# Minibinder design against a Lachnospiraceae JAB domain-containing protein

The target was a JAB domain-containing protein from Lachnospiraceae.

Target sequence: MESNELDLVAVRLVRERTYYNDKPLDSPEAVVDFIHKELSAYDREVMCVLNLSTKCDVINMNFVSMGSINAAVISMRELFKASILSNAAAIICCHNHPSGNTCPSKEDIKLTERIALSGKLLGIDLLDHIIIGKEDKPYLSMKEEGIIPPGGIELLKRELDKEHRKRWERSF

Starting minibinder: GRRRVELPATSDADEVRRAFEALAYVFERHGFDADIARSLRPRNVSNFLAELGYPNVPDEDIEGIIAALESFARGDEVVVVPAQ

Predicted structure:
């Protein structure tokens, strides 16, 4: 590289494909139905993010992970990359359980907490995390189950209070 | 080795330090990196800190905290000092 050169670069999203749905994606029910059709048949865990406008219109969708969803492995930078480039105001996270059991694992709950906290810091709120099952149990919404309450901050406050108490106890 | 970076506090240095330490805890616990820190905007950080119990950190100190979080995420040691 020549020392008198400076590259000007641009950052863009690339459209991979376009999905057509016979109903508008303008309600939670329509979004869940679409995501179930797209995710339920995978034989391994797949995670995607729906990027939403300030009016809660779905802008686009981005696949984040193919394979085991592990909170320690999934980078928040990578998860939110398309959201930031889309100027999303909010997101919905979705993943399937190939077993059909929609009960969230401990790892799912930890990952959801990380996503919610990152979202608050980035100004891109996590509205819901939806686990997709099979026909007899098609989905679980973590918001509907109370797993994504405003209490993500309350849990963090408890952890910070616990750390403060540990320091105080060690001083004696 | 490891660098030491100073975060000058224009307001109450103890409150700025506690606010920074709370955010540093979040970063460490959740494995947030320097790229996340660089994406933070003062308004969102201020709102987040207010929810954590630090509603009175002025904007100037918020900007300093964000810069310090980037340094912290790269492995630097951050020390909060009173501004002159």
């Amino acid at each position: 590289m020549e020392s008198n050169e400076l590259d000007l670069v641009a950052v863009r999203l690339v459209r991979e494909r376009t999905y057509y749905n016979d109903k508008p994606l303008d309600s939670p029910e329509a979004v869940v139905d679409f995501i179930h059709k797209e995710l339920s048949a995978y034989d391994r865990e797949v995670m995607c993010v729906l990027n939403l406008s300030t009016k809660c219109d779905v802008i686009n969708m981005n696949f984040v992970s193919m394979g085991s969803i592990n909170a320690a492995v999934i980078s928040m930078r990578e998860l939110f990359k398309a959201s930031i480039l889309s100027n999303a105001a909010a997101i919905i996270c979705c993943h399937n359980h190939p077993s059909g059991n929609t009960c969230p694992s401990k790892e799912d709950i930890k990952l959801t907490e990380r996503i919610a906290l990152s979202g608050k810091l980035l100004g891109i709120d996590l509205l819901d995390h939806i686990i997709i099952g099979k026909e007899d149990k098609p989905y679980l919404s973590m918001k509907e189950e109370g797993i994504i309450p405003p209490g993500g901050i309350e849990l963090l406050k408890r952890e910070l209070d616990k750390e403060h108490r540990k320091r105080w106890e060690r001083s004696f | 080795g490891r660098r030491r970076v100073e975060l000058p506090a224009t307001s109450d240095a103890d409150e700025v330090r506690r606010a920074f330490e709370a955010l540093a805890y979040v970063f460490e616990r959740h494995g947030f990196d320097a790229d996340i820190a660089r994406s933070l905007r003062p308004r969102n950080v201020s709102n987040f800190l207010a929810e954590l119990g630090y509603p009175n950190v002025p904007d100037e100190d918020i900007e300093g905290i964000i810069a310090a979080l980037e340094s912290f995420a790269r492995g630097d040691e951050v020390v909060v000092v009173p501004a002159q």

All structures and binding outcomes here are a model's predictions, and none was measured in an experiment.

## Binder helix 1 and the following loop

The first variant, E21Q, changed a helix 1 glutamate that formed a salt bridge with target R167. It was predicted to bind about as well as the starting design, which remained the working design. Glutamine, similar in size but uncharged, made no consistent contact with the target, suggesting that the salt bridge contributed little.

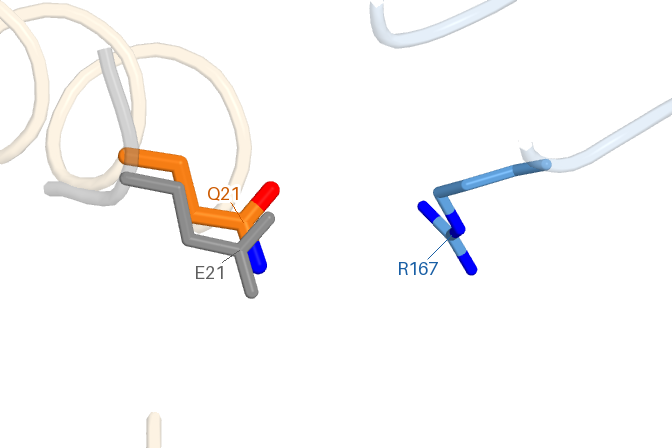
E21Q near target R167, with the old side chain in gray, the new one in orange and target residues in blue. Dashes in these pictures mark polar contacts in a single prediction; some don't hold up in repeat predictions, and the text doesn't count them.

F32H replaced a loop phenylalanine that lay against target M76, S118 and L121. By the model, binding was about as likely as before, and F32 stayed. Histidine kept the M76 contact, lost L121 and hydrogen-bonded to S118. The new polar bond may have offset the reduced nonpolar contact.

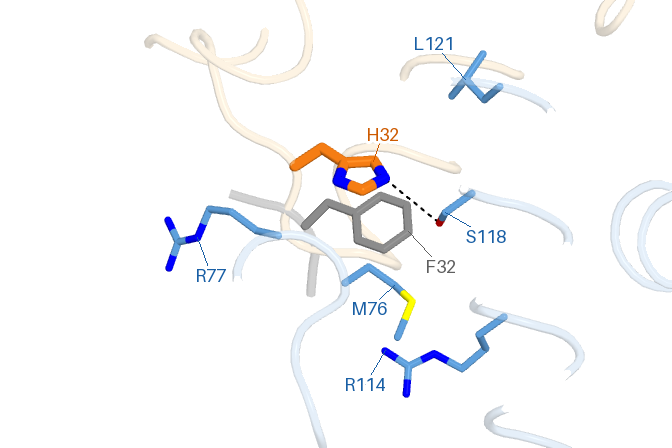
F32H with target M76, R77, R114, S118 and L121.

In helix 1, H30F altered a histidine that rested on target R114 and L117 and made a backbone hydrogen bond to R114. This variant was predicted to bind better and became the working design. Phenylalanine kept the same partners, so no new contact explained the gain. Its larger, nonpolar ring probably suited the leucine and the hydrocarbon stem of the arginine better.

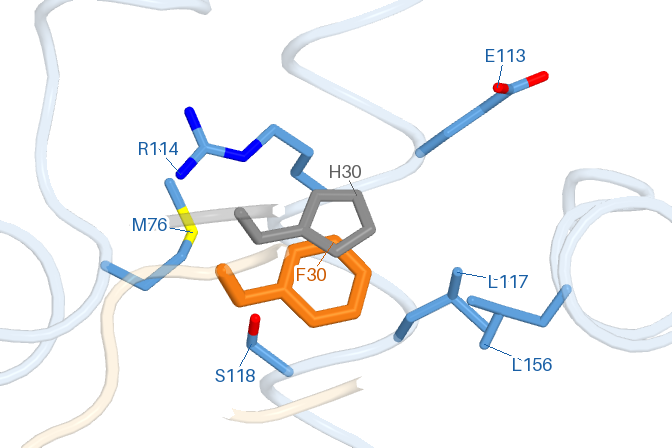
H30F among target M76, E113, R114, L117, S118 and L156.

## Binder helices 2 and 3

I36G/L52F changed a helix 2 isoleucine touching target R77 and L122, and a helix 3 leucine set against target I153, L156 and L160. The pair was far less likely to bind, by the model, and was dropped. G36 had no lasting contact, while F52 kept the leucine's partners and added contact and a backbone hydrogen bond with target K157. Binder E21 and A22 lost their contacts with target R167 and L160. Glycine removes packing surface and tends to weaken helices, but this variant alone could not apportion the blame.

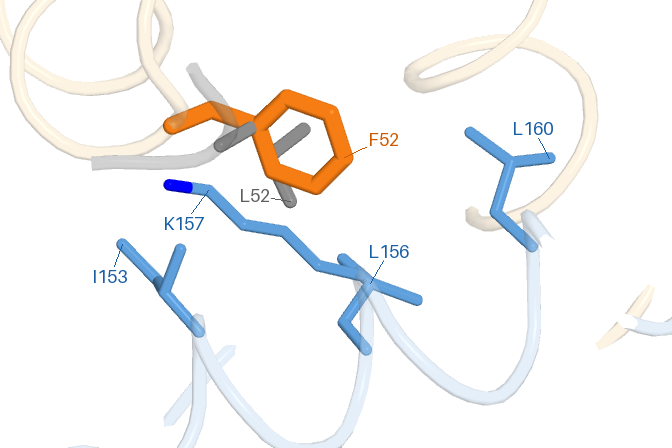
L52F from I36G/L52F, with target I153, L156, K157 and L160.

N44S/L52F combined the same leucine replacement with a change to binder N44, which touched target G123 from helix 3. Predicted binding was about level with the working design, so neither mutation was kept. S44 only grazed target K120 through G123, and F52 again reached K157. Binder E21 and A22 lost the same contacts as before, while binder L23 and E51 gained packing with target L121 and K120, respectively, possibly in compensation.

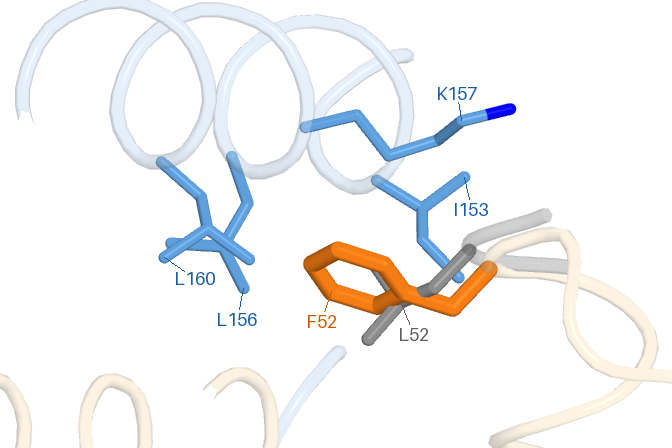
L52F from N44S/L52F, with target I153, L156, K157 and L160.

L52F was then tested alone, replacing the leucine that met target I153, L156 and L160. The model predicted worse binding, and L52 was retained. The ring touched all those residues plus K157, so the contact pattern did not explain the decline; it may simply have fitted less comfortably. The comparison suggested that I36G had deepened the earlier loss and that N44S might have offset the cost of F52.

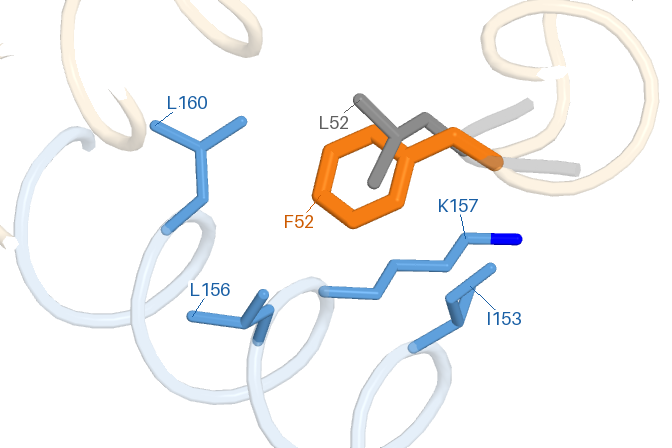
L52F alone, beside target I153, L156, K157 and L160.

V45S/E51T altered two helix 3 residues. V45 brushed target L121, while E51 formed a salt bridge with target K120, touched I153 and made a backbone hydrogen bond to K157. This variant was predicted to bind worse and was set aside. S45 made no regular contact, T51 kept only the backbone bond, and binder F48 lost touch with target I153. Thinner packing around I153 or a less stable helix could have been responsible, but neither mutation was isolated.

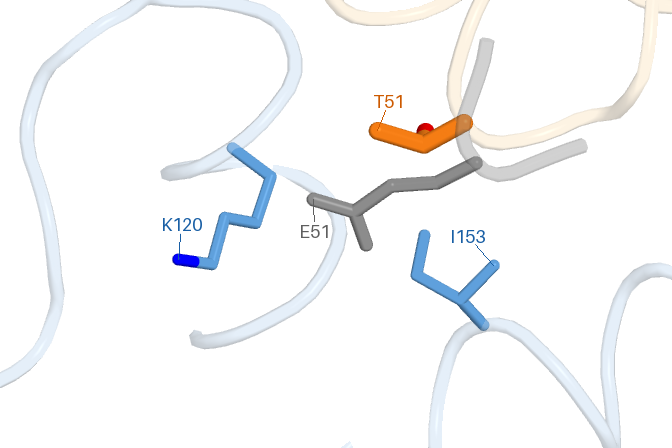
E51T from V45S/E51T, with target K120 and I153.

## The patch around target L160

A22V enlarged a helix 1 alanine that sat against target L160. The predicted chance of binding hardly moved, and alanine stayed. Valine still met L160, and binder F30 and F48 gained contacts with target M76 and L117, respectively. Those gains may have been cancelled as binder E21 lost its salt bridge and binder R29 came close to the like charge of target R114.

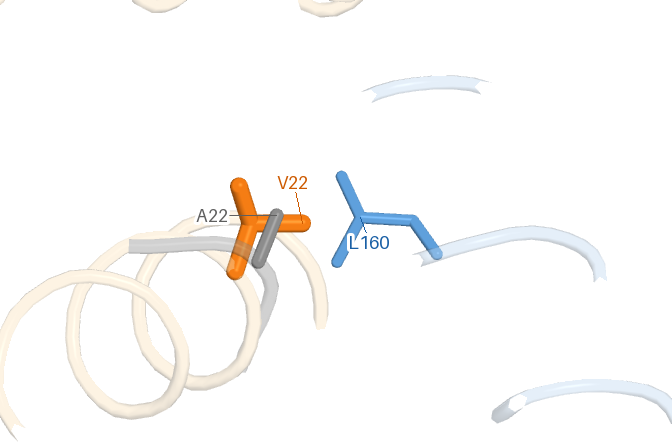
A22V beside target L160.

L52K put lysine in place of the binder leucine lying against target I153, L156 and L160. By the model, the variant was far less likely to bind, and it was discarded. The binder could no longer be placed reliably on the target, so no new contacts could be described. Burying a charge among nonpolar side chains is costly, and nearby target K157 may have added repulsion.

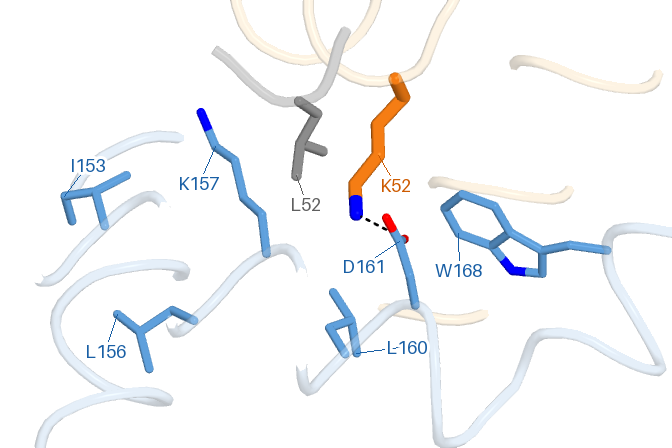
L52K with target I153, L156, K157, L160, D161 and W168.

## The region facing target R114 and R77

R29P replaced a helix 1 arginine that leaned on target E159 and formed a salt bridge with it. Predicted binding was worse, leaving the working design unchanged. Position 29 lost E159 and made a backbone hydrogen bond to target R114, while binder F30 gained a bond between its backbone and that of target M76. Proline lacks the amide hydrogen used in helical bonding, so it may have strained helix 1.

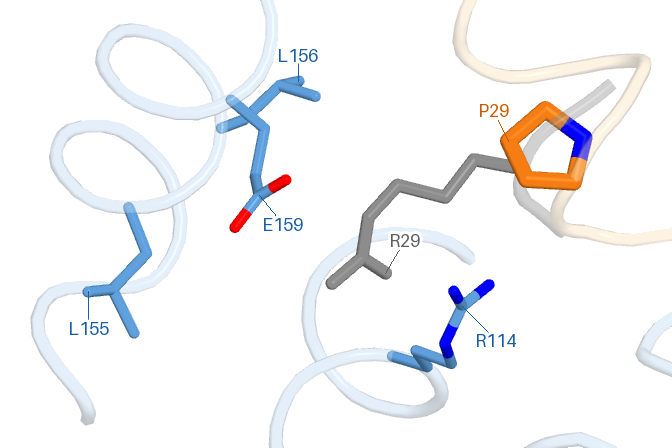
R29P with target R114, L155, L156 and E159.

E21F/R29E exchanged the binder residues that formed salt bridges with target R167 and E159, respectively. The model rated this variant more likely to bind, and both mutations joined H30F in the working design. F21 lay against target E163 and R167, and E29 formed a salt bridge and a backbone hydrogen bond with target R114. Binder F30 gained packing and a backbone bond with target M76, though binder Y25 lost its hydrogen bond to E159. The reversed charge plausibly suited R114, and the ring offered more packing surface, but their contributions could not be separated.

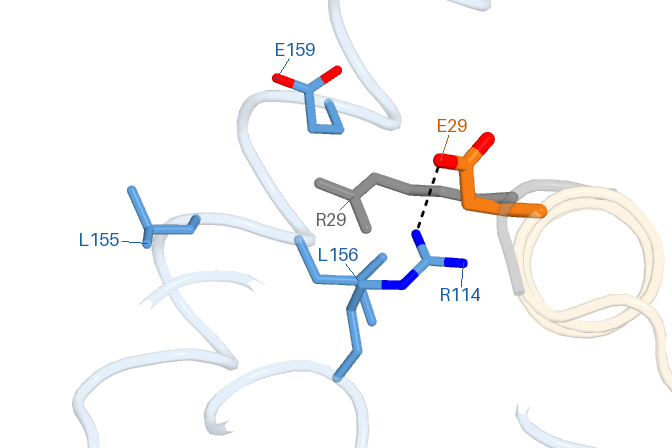
R29E from E21F/R29E, with target R114, L155, L156 and E159.

G31D gave a side chain to a loop glycine whose contact was a backbone hydrogen bond to target R77. It was predicted to bind better and was carried forward. Aspartate kept that bond, added a salt bridge with R77 and hydrogen-bonded to target S75. Elsewhere, binder F21 reached target L160 and binder E51 bonded to K157 through the backbone, while F30 lost its backbone bond with M76. A short acidic side chain probably worked because it could engage the serine and arginine together.

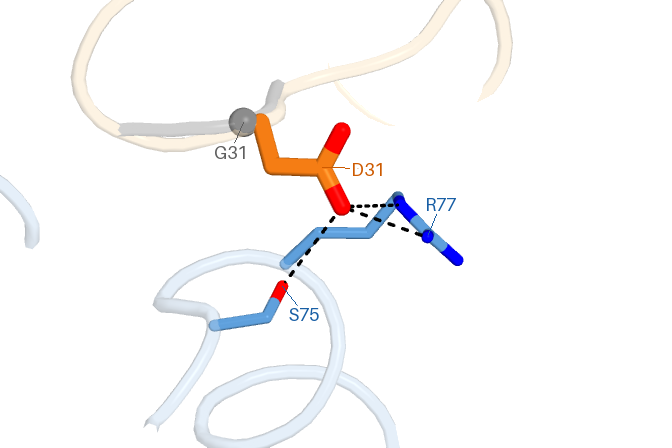
G31D with target S75 and R77.

## The binder's N-terminal region, helix 3 and its preceding loop

R17E reversed the charge of a helix 1 residue with no persistent target contact. Binding was predicted to be much the same, and R17 was kept. Glutamate also stayed clear of the target, which probably explained the indifference, although binder F21 and L23 lost their contacts with target L160 and L121.

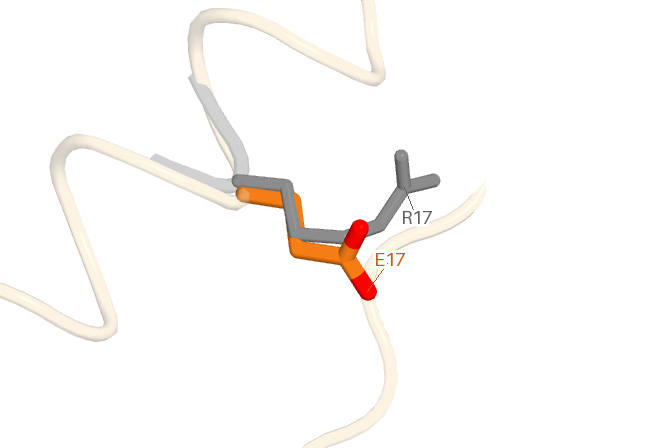
R17E, with no target residue close enough to be drawn.

E51S shortened the helix 3 glutamate that touched target K120 and I153, with a salt bridge to K120 and a backbone hydrogen bond to K157. The variant was about as likely to bind, by the model, and was not adopted. Serine retained only the I153 contact. The salt bridge therefore seemed dispensable, and its loss alone was an unlikely explanation for the V45S/E51T result.

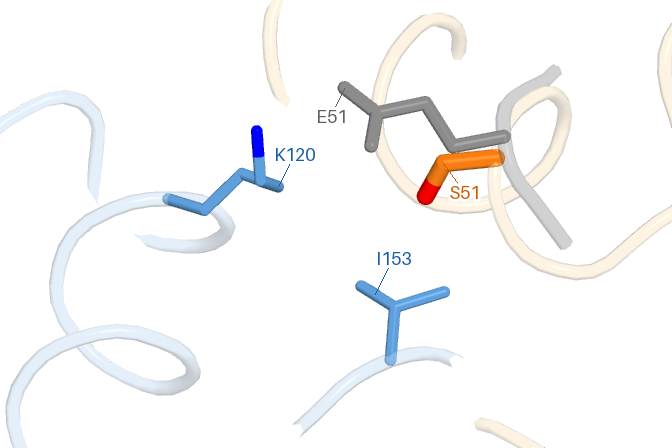
E51S with target K120 and I153.

P8V changed a proline in the binder's first strand that did not engage the target. The model saw no real difference in binding, so proline remained. Valine made no contact either, consistent with a position outside the interface.

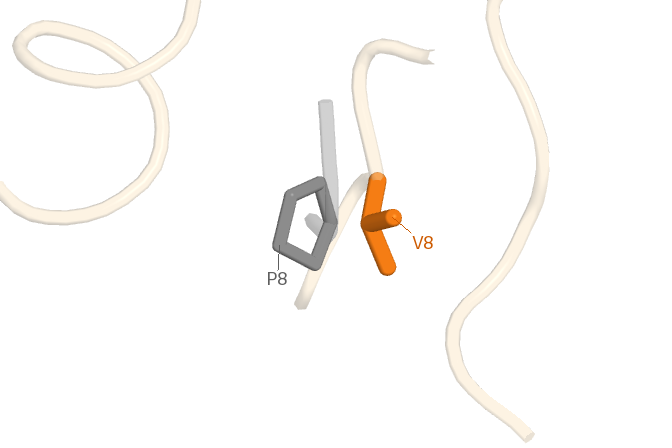
P8V, with no target residue near enough to be shown.

R41P/N44S altered a loop arginine without regular target contacts and the helix 3 asparagine, which by then only skimmed target K120 through G123. Predicted binding was essentially unchanged, and neither mutation was kept. P41 met target L122, S44 skimmed the same stretch as the asparagine, and binder D31 lost its hydrogen bond to target S75. These small changes may have balanced out.

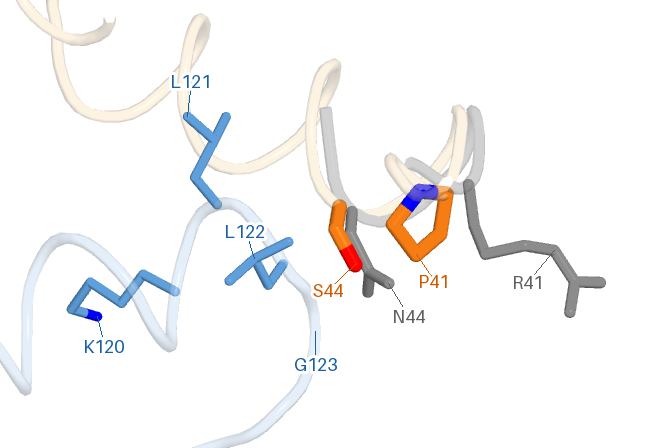
R41P/N44S with target K120, L121, L122 and G123.

## The complete interface

The best design overall carried E21F/R29E/H30F/G31D. It was predicted to bind far better than the starting design, and the model was confident in its interface.

Final sequence: GRRRVELPATSDADEVRRAFFALAYVFEEFDFDADIARSLRPRNVSNFLAELGYPNVPDEDIEGIIAALESFARGDEVVVVPAQ

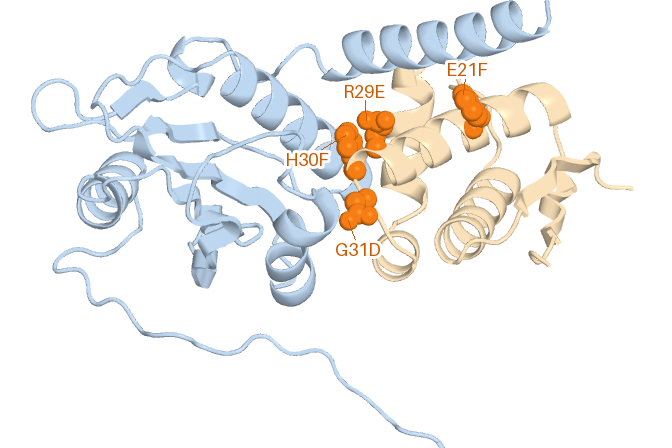
The final complex, with the target in pale blue, the binder in pale orange and the side chains that differ from the start as orange spheres.

The predictions favored nonpolar coverage of the target's helices. Binder F21, A22, Y25, V26 and L52 covered the surface formed by target I153, L156, L160 and their neighbors. Binder F30, F32 and F48 spanned target M76 and L117 through L121, while L23, I36 and L40 met target L121 or L122. Phenylalanine was preferred over histidine at binder position 30, and leucine over phenylalanine or lysine at 52.

Beside that surface, the model favored acidic side chains facing the target's arginines. Binder D31 and D33 paired with target R77, and E29 with target R114, although E29 was tested only together with F21. The salt bridges from binder positions 21 and 51 appeared optional, and positions 8 and 17 tolerated the changes tried. The predictions argued most strongly against lysine at binder position 52, and also against proline at 29. Glycine at 36 and the V45S/E51T pair looked best avoided too, though those mutations were never tested singly.